# Substitutions in a nanobody against an acetyltransferase

The target is ribosomal-protein-alanine N-acetyltransferase from unclassified Armatimonadota.

Target sequence: MKQITRVRIEPMALPDLPRVREIEGEAFAAPWPKDAYRAEIQDNQVACYLVARDDDGVAVGFAGMWVIFDEAHVTTIAVDRYRRGQRIGHRLVLALIEHALARGARWMTLEVRPSNGLAMAVYRKFGFREVALRKRYYSDNGEDAAVMWSGNLREPESQARLDAIRRDLDS

Starting nanobody (VHH) sequence: QVQLQESGGGLVQPGGSLRLSCAASGSPIGYYQVGWYRQPPGKQREWVATINPVGVTYYADSVKGRFAISRDNAKNTVYLQMNDLKPEDTAVYYCNAFRFDANSWGQGTQVTVSS

Structure prediction before any mutation:
Amino acid sequence: MKQITRVRIEPMALPDLPRVREIEGEAFAAPWPKDAYRAEIQDNQVACYLVARDDDGVAVGFAGMWVIFDEAHVTTIAVDRYRRGQRIGHRLVLALIEHALARGARWMTLEVRPSNGLAMAVYRKFGFREVALRKRYYSDNGEDAAVMWSGNLREPESQARLDAIRRDLDS
Amino acid sequence: QVQLQESGGGLVQPGGSLRLSCAASGSPIGYYQVGWYRQPPGKQREWVATINPVGVTYYADSVKGRFAISRDNAKNTVYLQMNDLKPEDTAVYYCNAFRFDANSWGQGTQVTVSS
């Protein structure tokens, strides 16, 4: 039961921000400035921010991206530490891709710590592949970022992959 | 990791202009969202403007139409052009570079708008 939980992916709203900041503080060593999420959801017209809610309406994860022309650029993604292992991260990535496609995107890109093998494994399942490093990207420890790109999300191979993941998540 | 240094602050009369610079070292500034924030005397720090890695800009309502944020990747620098300055723009201005699990602040530059 608790290993697989039903979550709904919904647009991030101002009342979510305290909980988003709580999850962020647990997940990241260098959280964003306090007003950054508000500015993203209210003042950045290319941004798309989502929260995952459990059956009780509690936010248990969040993600965001910018969609510019045919590219979606993931800006953040995190899951409540006590809810990991329940594929909430998978549901957030799927929702980002679906929203990106609806906005005209063909490709998606993100940055991730090379030391975060769990996140990289999730991204690889969605067809992301590492294509570059960005040297000294992270300010807390100077770690490089791995830059990952999806394939063309509109091609049959990508759609079949997404369909298979969607079916697995719904079962 | 990216290090930031602001410059260009000073004393200016109402209606005047200033250009602030945020010079980066240690990493390309274009990797990050870069925001300008300001802290007026006796008040909390507040957001002013942001430019993201793909060049999209957005502004707080209080500065729209008067301020413009820009980036020069060759100089590894972000600018805040401030026009039609008002006494309420008086503050210490900070630049911030952030993205995912990265966050760096400059030390600030003072802007004083006074007749």

Numbering is sequential along each chain rather than by an antibody scheme. All structures and binding effects described here are computed, not measured.

The site on the target combines a loop bearing Phe28, Trp32 and Pro33, a helix carrying the acidic Glu40 and Asp43, strands presenting Trp66 and Glu111, and a loop with Tyr137 and Tyr138. The nanobody's CDR3 reaches between these loops toward the strands. Its CDR2 meets Trp66 and the helix, while CDR1 lies against Tyr137.

Each variant is built on and compared with the reference, the best design so far, which is initially the starting nanobody.

## Proline 53 to leucine and aspartate 101 to leucine

Binder Pro53 rests on target Trp66, while Asp101 touches target Phe28 and Tyr138 and forms a salt bridge with Arg113. With leucine at both positions, predicted binding is much weaker, and no reliable pose emerges. Losing the salt bridge may contribute, but the substitutions are not separated here.

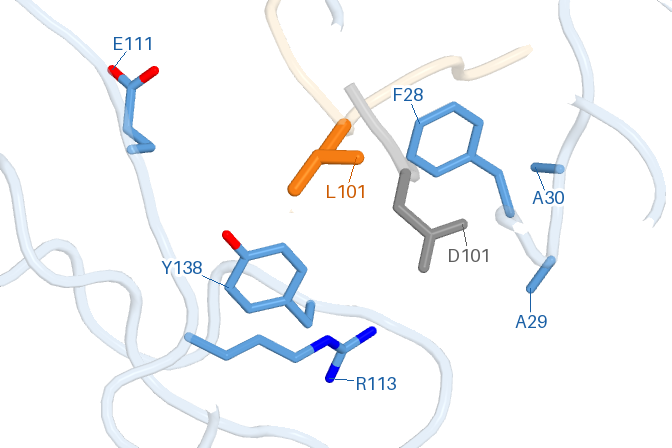
Aspartate 101 to leucine, with the old side chain gray, the new one orange, and target residues including Phe28, Arg113 and Tyr138 blue. Each close-up shows one of several predicted models, with close polar atoms joined by dashes; the description keeps to bonds found in a majority of the models.

## Tyrosine 31 to aspartate and arginine 99 to lysine

Binder Tyr31 lies against target Arg134 and Tyr137. Binder Arg99 touches target Trp66 and Tyr137, pairs with Glu111 and hydrogen-bonds to the Val74 backbone. Predicted affinity falls sharply, leaving the binding mode uncertain. Lysine keeps the charge, so the cost may lie in losing arginine's hydrogen-bonding geometry, replacing the tyrosine ring, or both.

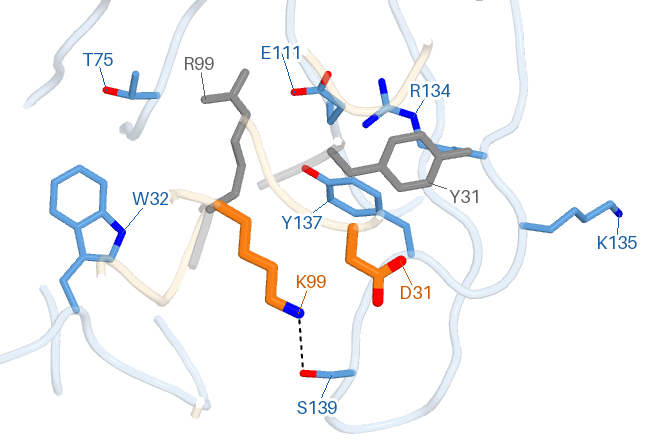
Arginine 99 to lysine and tyrosine 31 to aspartate, with target Glu111, Arg134 and Tyr137.

## Aspartate 101 to tyrosine and asparagine 103 to valine

Binder Asp101 pairs with target Arg113, and binder Asn103 touches target Ala30 and hydrogen-bonds to Ser139 and the Pro31 backbone. Predicted binding is weaker. The nanobody cannot be placed with confidence, though the loss of polar partners is a plausible cause.

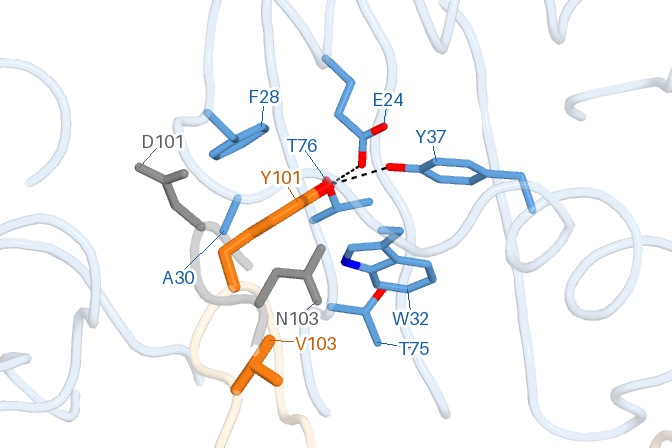
Aspartate 101 to tyrosine and asparagine 103 to valine, with target Phe28, Ala30 and Trp32.

## Asparagine 96 to isoleucine

Asn96, at the base of CDR3, only grazes target Pro33. With isoleucine, predicted affinity rises greatly, and this variant becomes the reference. Ile96 settles against Pro33, and framework Gln44 gains a hydrogen bond to target Lys34. A hydrocarbon side chain probably suits the nonpolar proline ring better than an amide does.

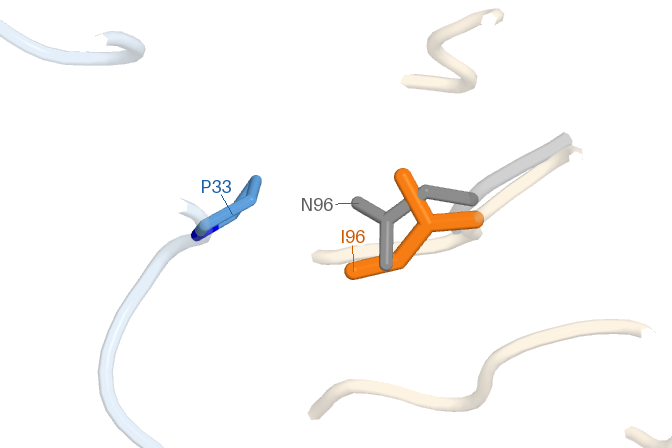
Asparagine 96 to isoleucine, with target Pro33.

## Tyrosine 58 to glutamate

Tyr58 of CDR2 covers target Ala39, Asp43 and Asn44 and hydrogen-bonds to Glu40. Glutamate makes predicted binding much weaker, with no dependable pose. It likely sacrifices the ring's packing while bringing negative charge to an already acidic helix.

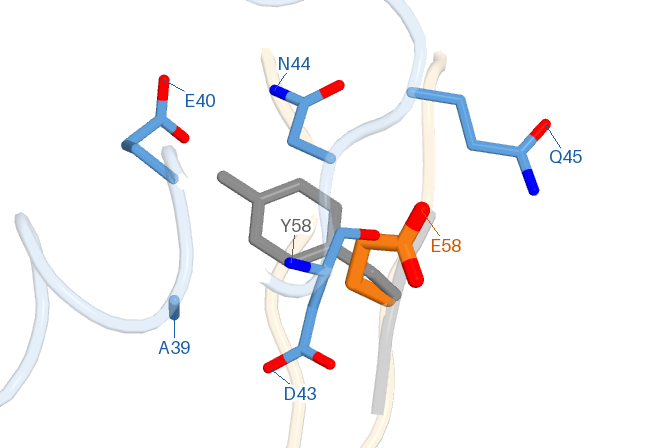
Tyrosine 58 to glutamate, laid onto the reference pose, with target Ala39, Glu40 and Asp43.

## Tyrosine 31 to threonine and asparagine 103 to glycine

Binder Tyr31 contacts target Arg134 and Tyr137, while binder Asn103 now hydrogen-bonds to the target backbone at Ala30 and Pro31. Predicted affinity falls steeply. Both smaller residues barely reach the target, and binder Tyr32 loses its hold on target Tyr137. Despite new contacts elsewhere, the grip on the target's loops appears to loosen.

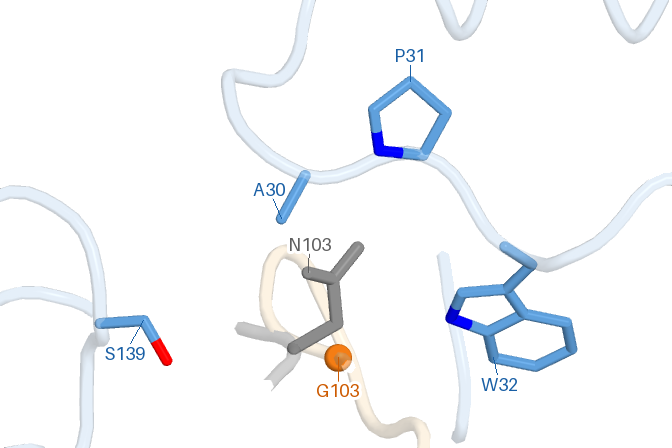
Asparagine 103 to glycine, with target Ala30, Pro31 and Ser139.

## Asparagine 52 to phenylalanine

Asn52 of CDR2 sits against target Trp66. The variant has much weaker predicted binding and no well-defined pose. Although aromatic rings often pair well, there may be too little room for another here.

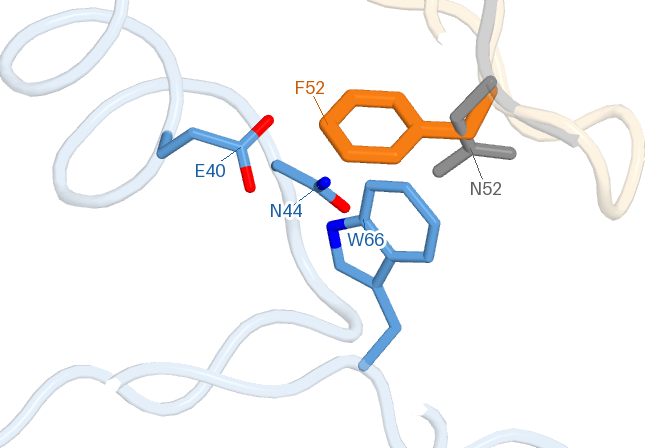
Asparagine 52 to phenylalanine, laid onto the reference pose, with target Glu40, Asn44 and Trp66.

## Valine 56 to phenylalanine

Val56 of CDR2 touches target Val46. Predicted affinity falls with the substitution. The ring keeps that contact and reaches target Asn44, but binder Val54 parts from target His73, suggesting that the added bulk disturbs neighbouring packing.

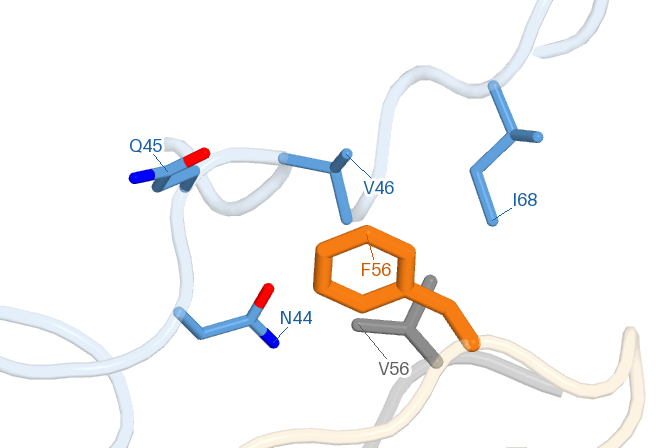
Valine 56 to phenylalanine, with target Asn44, Val46 and Ile68.

## Phenylalanine 100 to isoleucine

Phe100 of CDR3 lies against target Val74, Thr75, Thr76 and Glu111, and its backbone hydrogen-bonds to Trp32. Predicted binding is stronger with isoleucine, which joins Ile96 in the reference. Ile100 contacts target Phe28 and Thr76, while binder Arg99 takes over the bond to Trp32 and gains one to target Tyr137. The benefit may come from the way CDR3 resettles.

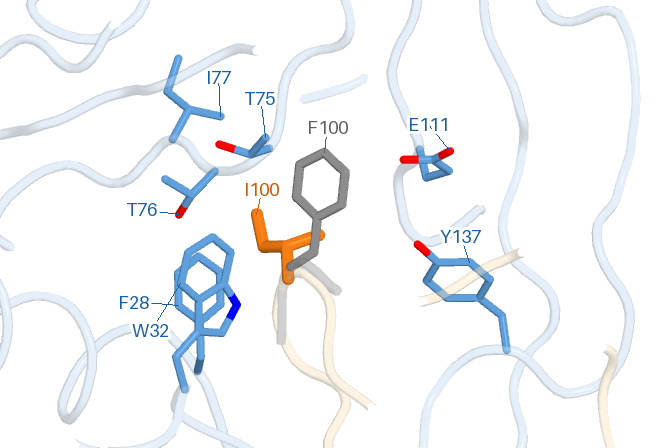
Phenylalanine 100 to isoleucine, with target Phe28, Trp32, Thr76 and Glu111.

## Proline 53 to leucine

Binder Pro53, which rests on target Trp66, is now replaced alone. Predicted affinity falls. Leucine still touches Trp66, but binder Val54 loses contact with target Trp66 and His73. Proline's compact, rigid ring probably helps position its neighbour.

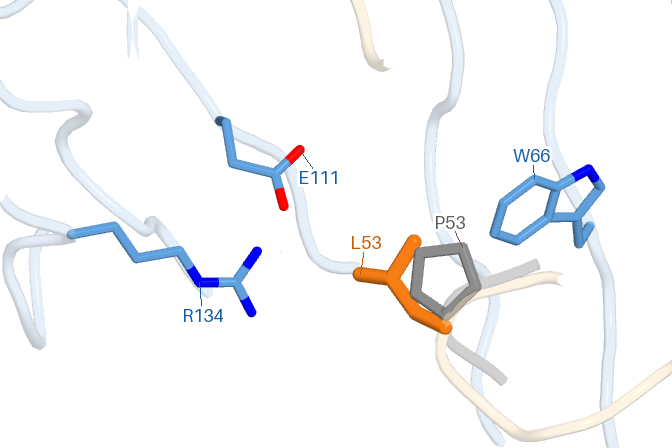
Proline 53 to leucine, with target Trp66, Glu111 and Arg134.

## Valine 54 to threonine and isoleucine 100 to leucine

Binder Val54 nestles among target Trp66, Ile68 and His73, and binder Ile100 meets target Phe28 and Thr76. Together the substitutions give much weaker predicted binding and no trustworthy pose. A hydroxyl in a largely nonpolar patch, altered branching at position 100, or both could be responsible.

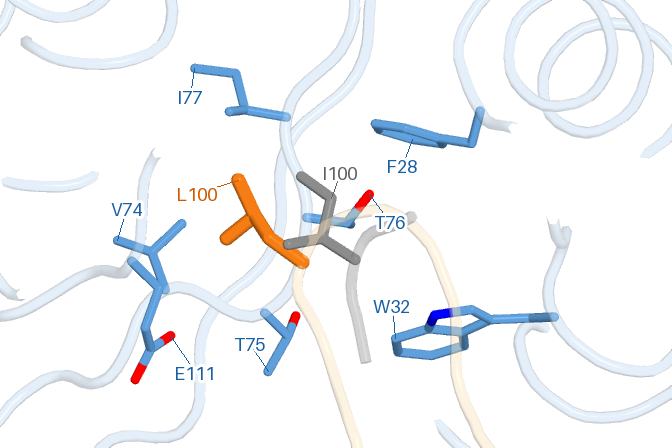
Isoleucine 100 to leucine, with target Phe28, Thr76 and Glu111.

## Phenylalanine 98 to glycine

Phe98 of CDR3 presses against target Trp32, Pro33 and Ala36. Predicted affinity falls greatly, and the pose becomes uncertain. Glycine removes the side chain and frees the backbone, either of which could undermine this hydrophobic contact.

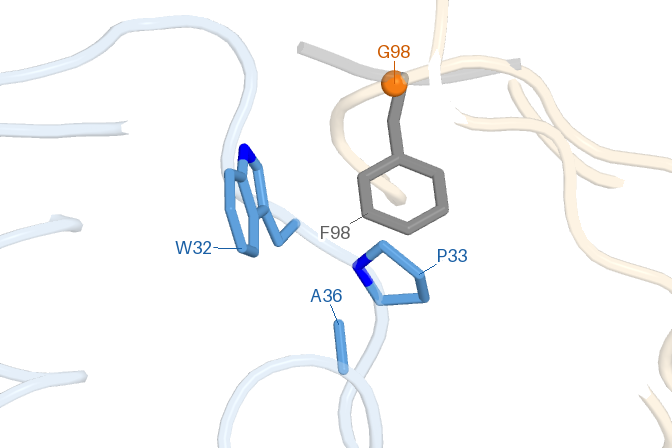
Phenylalanine 98 to glycine, laid onto the reference pose, with target Trp32, Pro33 and Ala36.

## Phenylalanine 98 to serine

The same binder ring, on target Trp32, Pro33 and Ala36, gives way to a small polar group. Predicted binding is much weaker. Ser98 finds no lasting contact, the nanobody shifts, and its Val54 and Arg99 leave target Trp66. Taken with the glycine variant, this suggests that the ring anchors the pose.

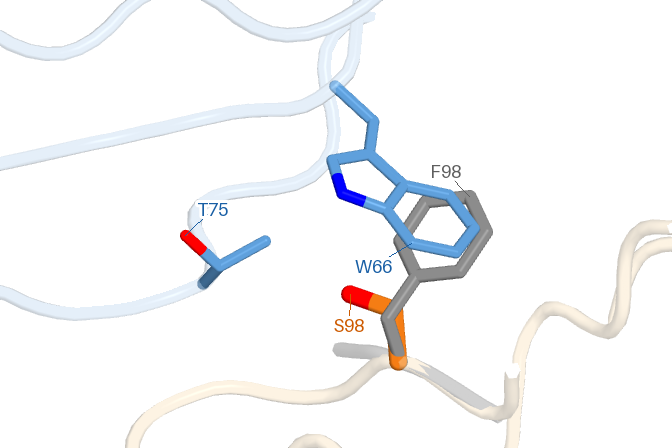
Phenylalanine 98 to serine, with the reference binder laid onto the new pose beside target Trp66 and Thr75.

## Asparagine 52 to leucine and asparagine 103 to threonine

Binder Asn52 touches target Trp66, and binder Asn103 engages target Ala30, Pro31 and Ser139. A large fall in predicted affinity follows. With no credible pose, contacts cannot show which substitution is responsible.

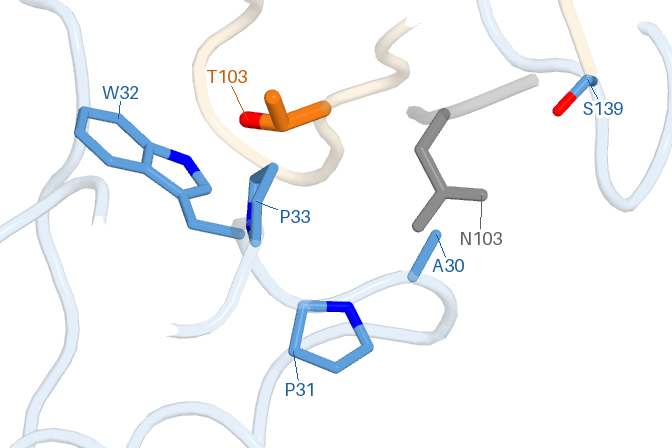
Asparagine 103 to threonine, with target Ala30, Pro31 and Ser139.

## Asparagine 103 to tyrosine

Binder Asn103, hydrogen-bonded to target Ser139 and the Pro31 backbone, is changed by itself. Predicted binding becomes much weaker. Tyrosine lies instead along target Trp32, Pro33 and Ala36 and hydrogen-bonds to Glu40, while binder Gln33 and Val54 lose target Trp32 and Trp66, respectively. The new contacts apparently cannot replace the arrangement that asparagine supports.

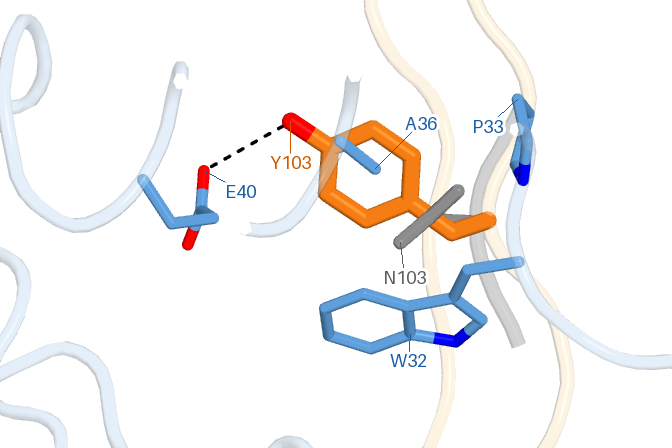
Asparagine 103 to tyrosine, with the reference binder laid onto the new pose beside target Trp32, Pro33, Ala36 and Glu40.

## Isoleucine 100 to arginine and alanine 102 to valine

Binder Ile100 contacts target Phe28 and Thr76, whereas Ala102 only brushes target Ala30 and Tyr137 to Ser139. Predicted affinity rises, and both substitutions enter the reference. Arg100 preserves isoleucine's contacts and adds hydrogen bonds to target Tyr123 and the Glu111 backbone. Val102 fits against target Tyr137 and Tyr138. Arginine's polar reach and valine's added nonpolar surface could each help, but neither is tested alone.

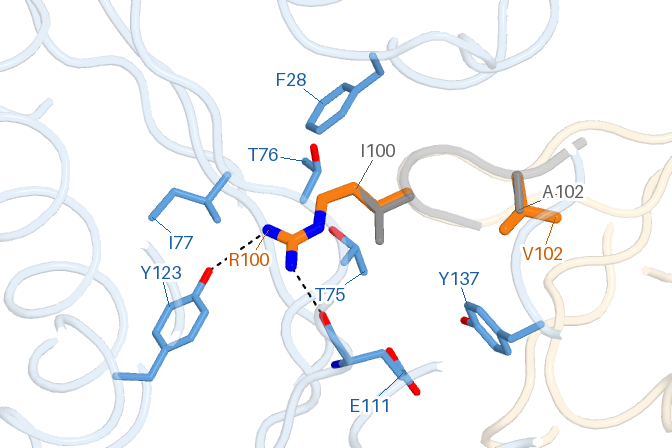
Isoleucine 100 to arginine and alanine 102 to valine, with target Phe28, Glu111, Tyr123 and Tyr137.

## Proline 53 to isoleucine

Binder Pro53, against target Trp66, is exchanged for a β-branched residue. The result is weaker predicted binding. Ile53 retains the contact and binder Ser27 gains a hydrogen bond to the target's Arg136 backbone, but binder Val54 separates from Trp66. As with leucine, this points to a role for proline in shaping CDR2.

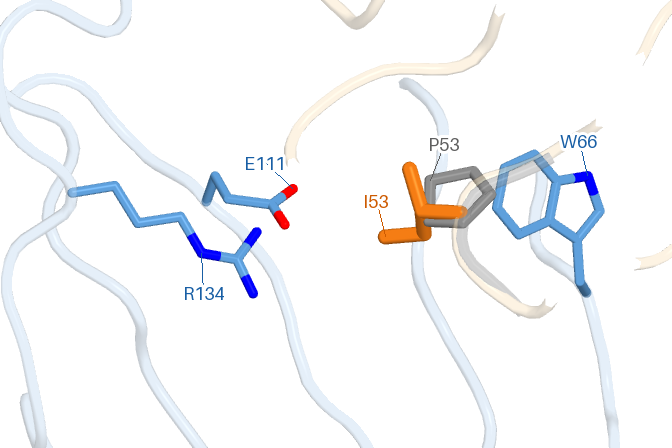
Proline 53 to isoleucine, with target Trp66, Glu111 and Arg134.

## The resulting design and the target's preferences

The best design carries asparagine 96 to isoleucine, phenylalanine 100 to arginine and alanine 102 to valine. Its interface is modelled with confidence, and its predicted binding is much stronger than the starting nanobody's.

Final sequence: QVQLQESGGGLVQPGGSLRLSCAASGSPIGYYQVGWYRQPPGKQREWVATINPVGVTYYADSVKGRFAISRDNAKNTVYLQMNDLKPEDTAVYYCIAFRRDVNSWGQGTQVTVSS

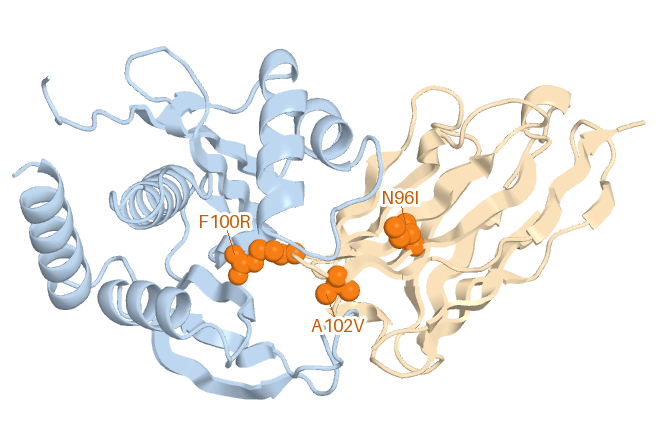
The final complex, with the target pale blue, the binder pale orange, and side chains that differ from the start as orange spheres.

In CDR3, the predictions favor nonpolar cover for target Pro33 from Ile96 and Phe98. At binder position 100, isoleucine is preferred to phenylalanine, and arginine reaching target Tyr123 does better still when paired with Val102 against the target's tyrosine loop. Binder Asn103 is best kept for its bond to the target backbone. The same seems true of the salt-bridging Arg99 and Asp101 and of CDR1's aromatic Tyr31, although these are changed only alongside other residues.

In CDR2, the predictions favor compact residues at 52, 53, 54 and 56, around target Trp66 and Val46, and Tyr58 against the acidic helix. They disfavor added bulk at 52, 53 or 56, negative charge at 58, and a small residue at 98. A new contact is no guarantee of higher predicted affinity, especially when neighbouring residues lose their packing.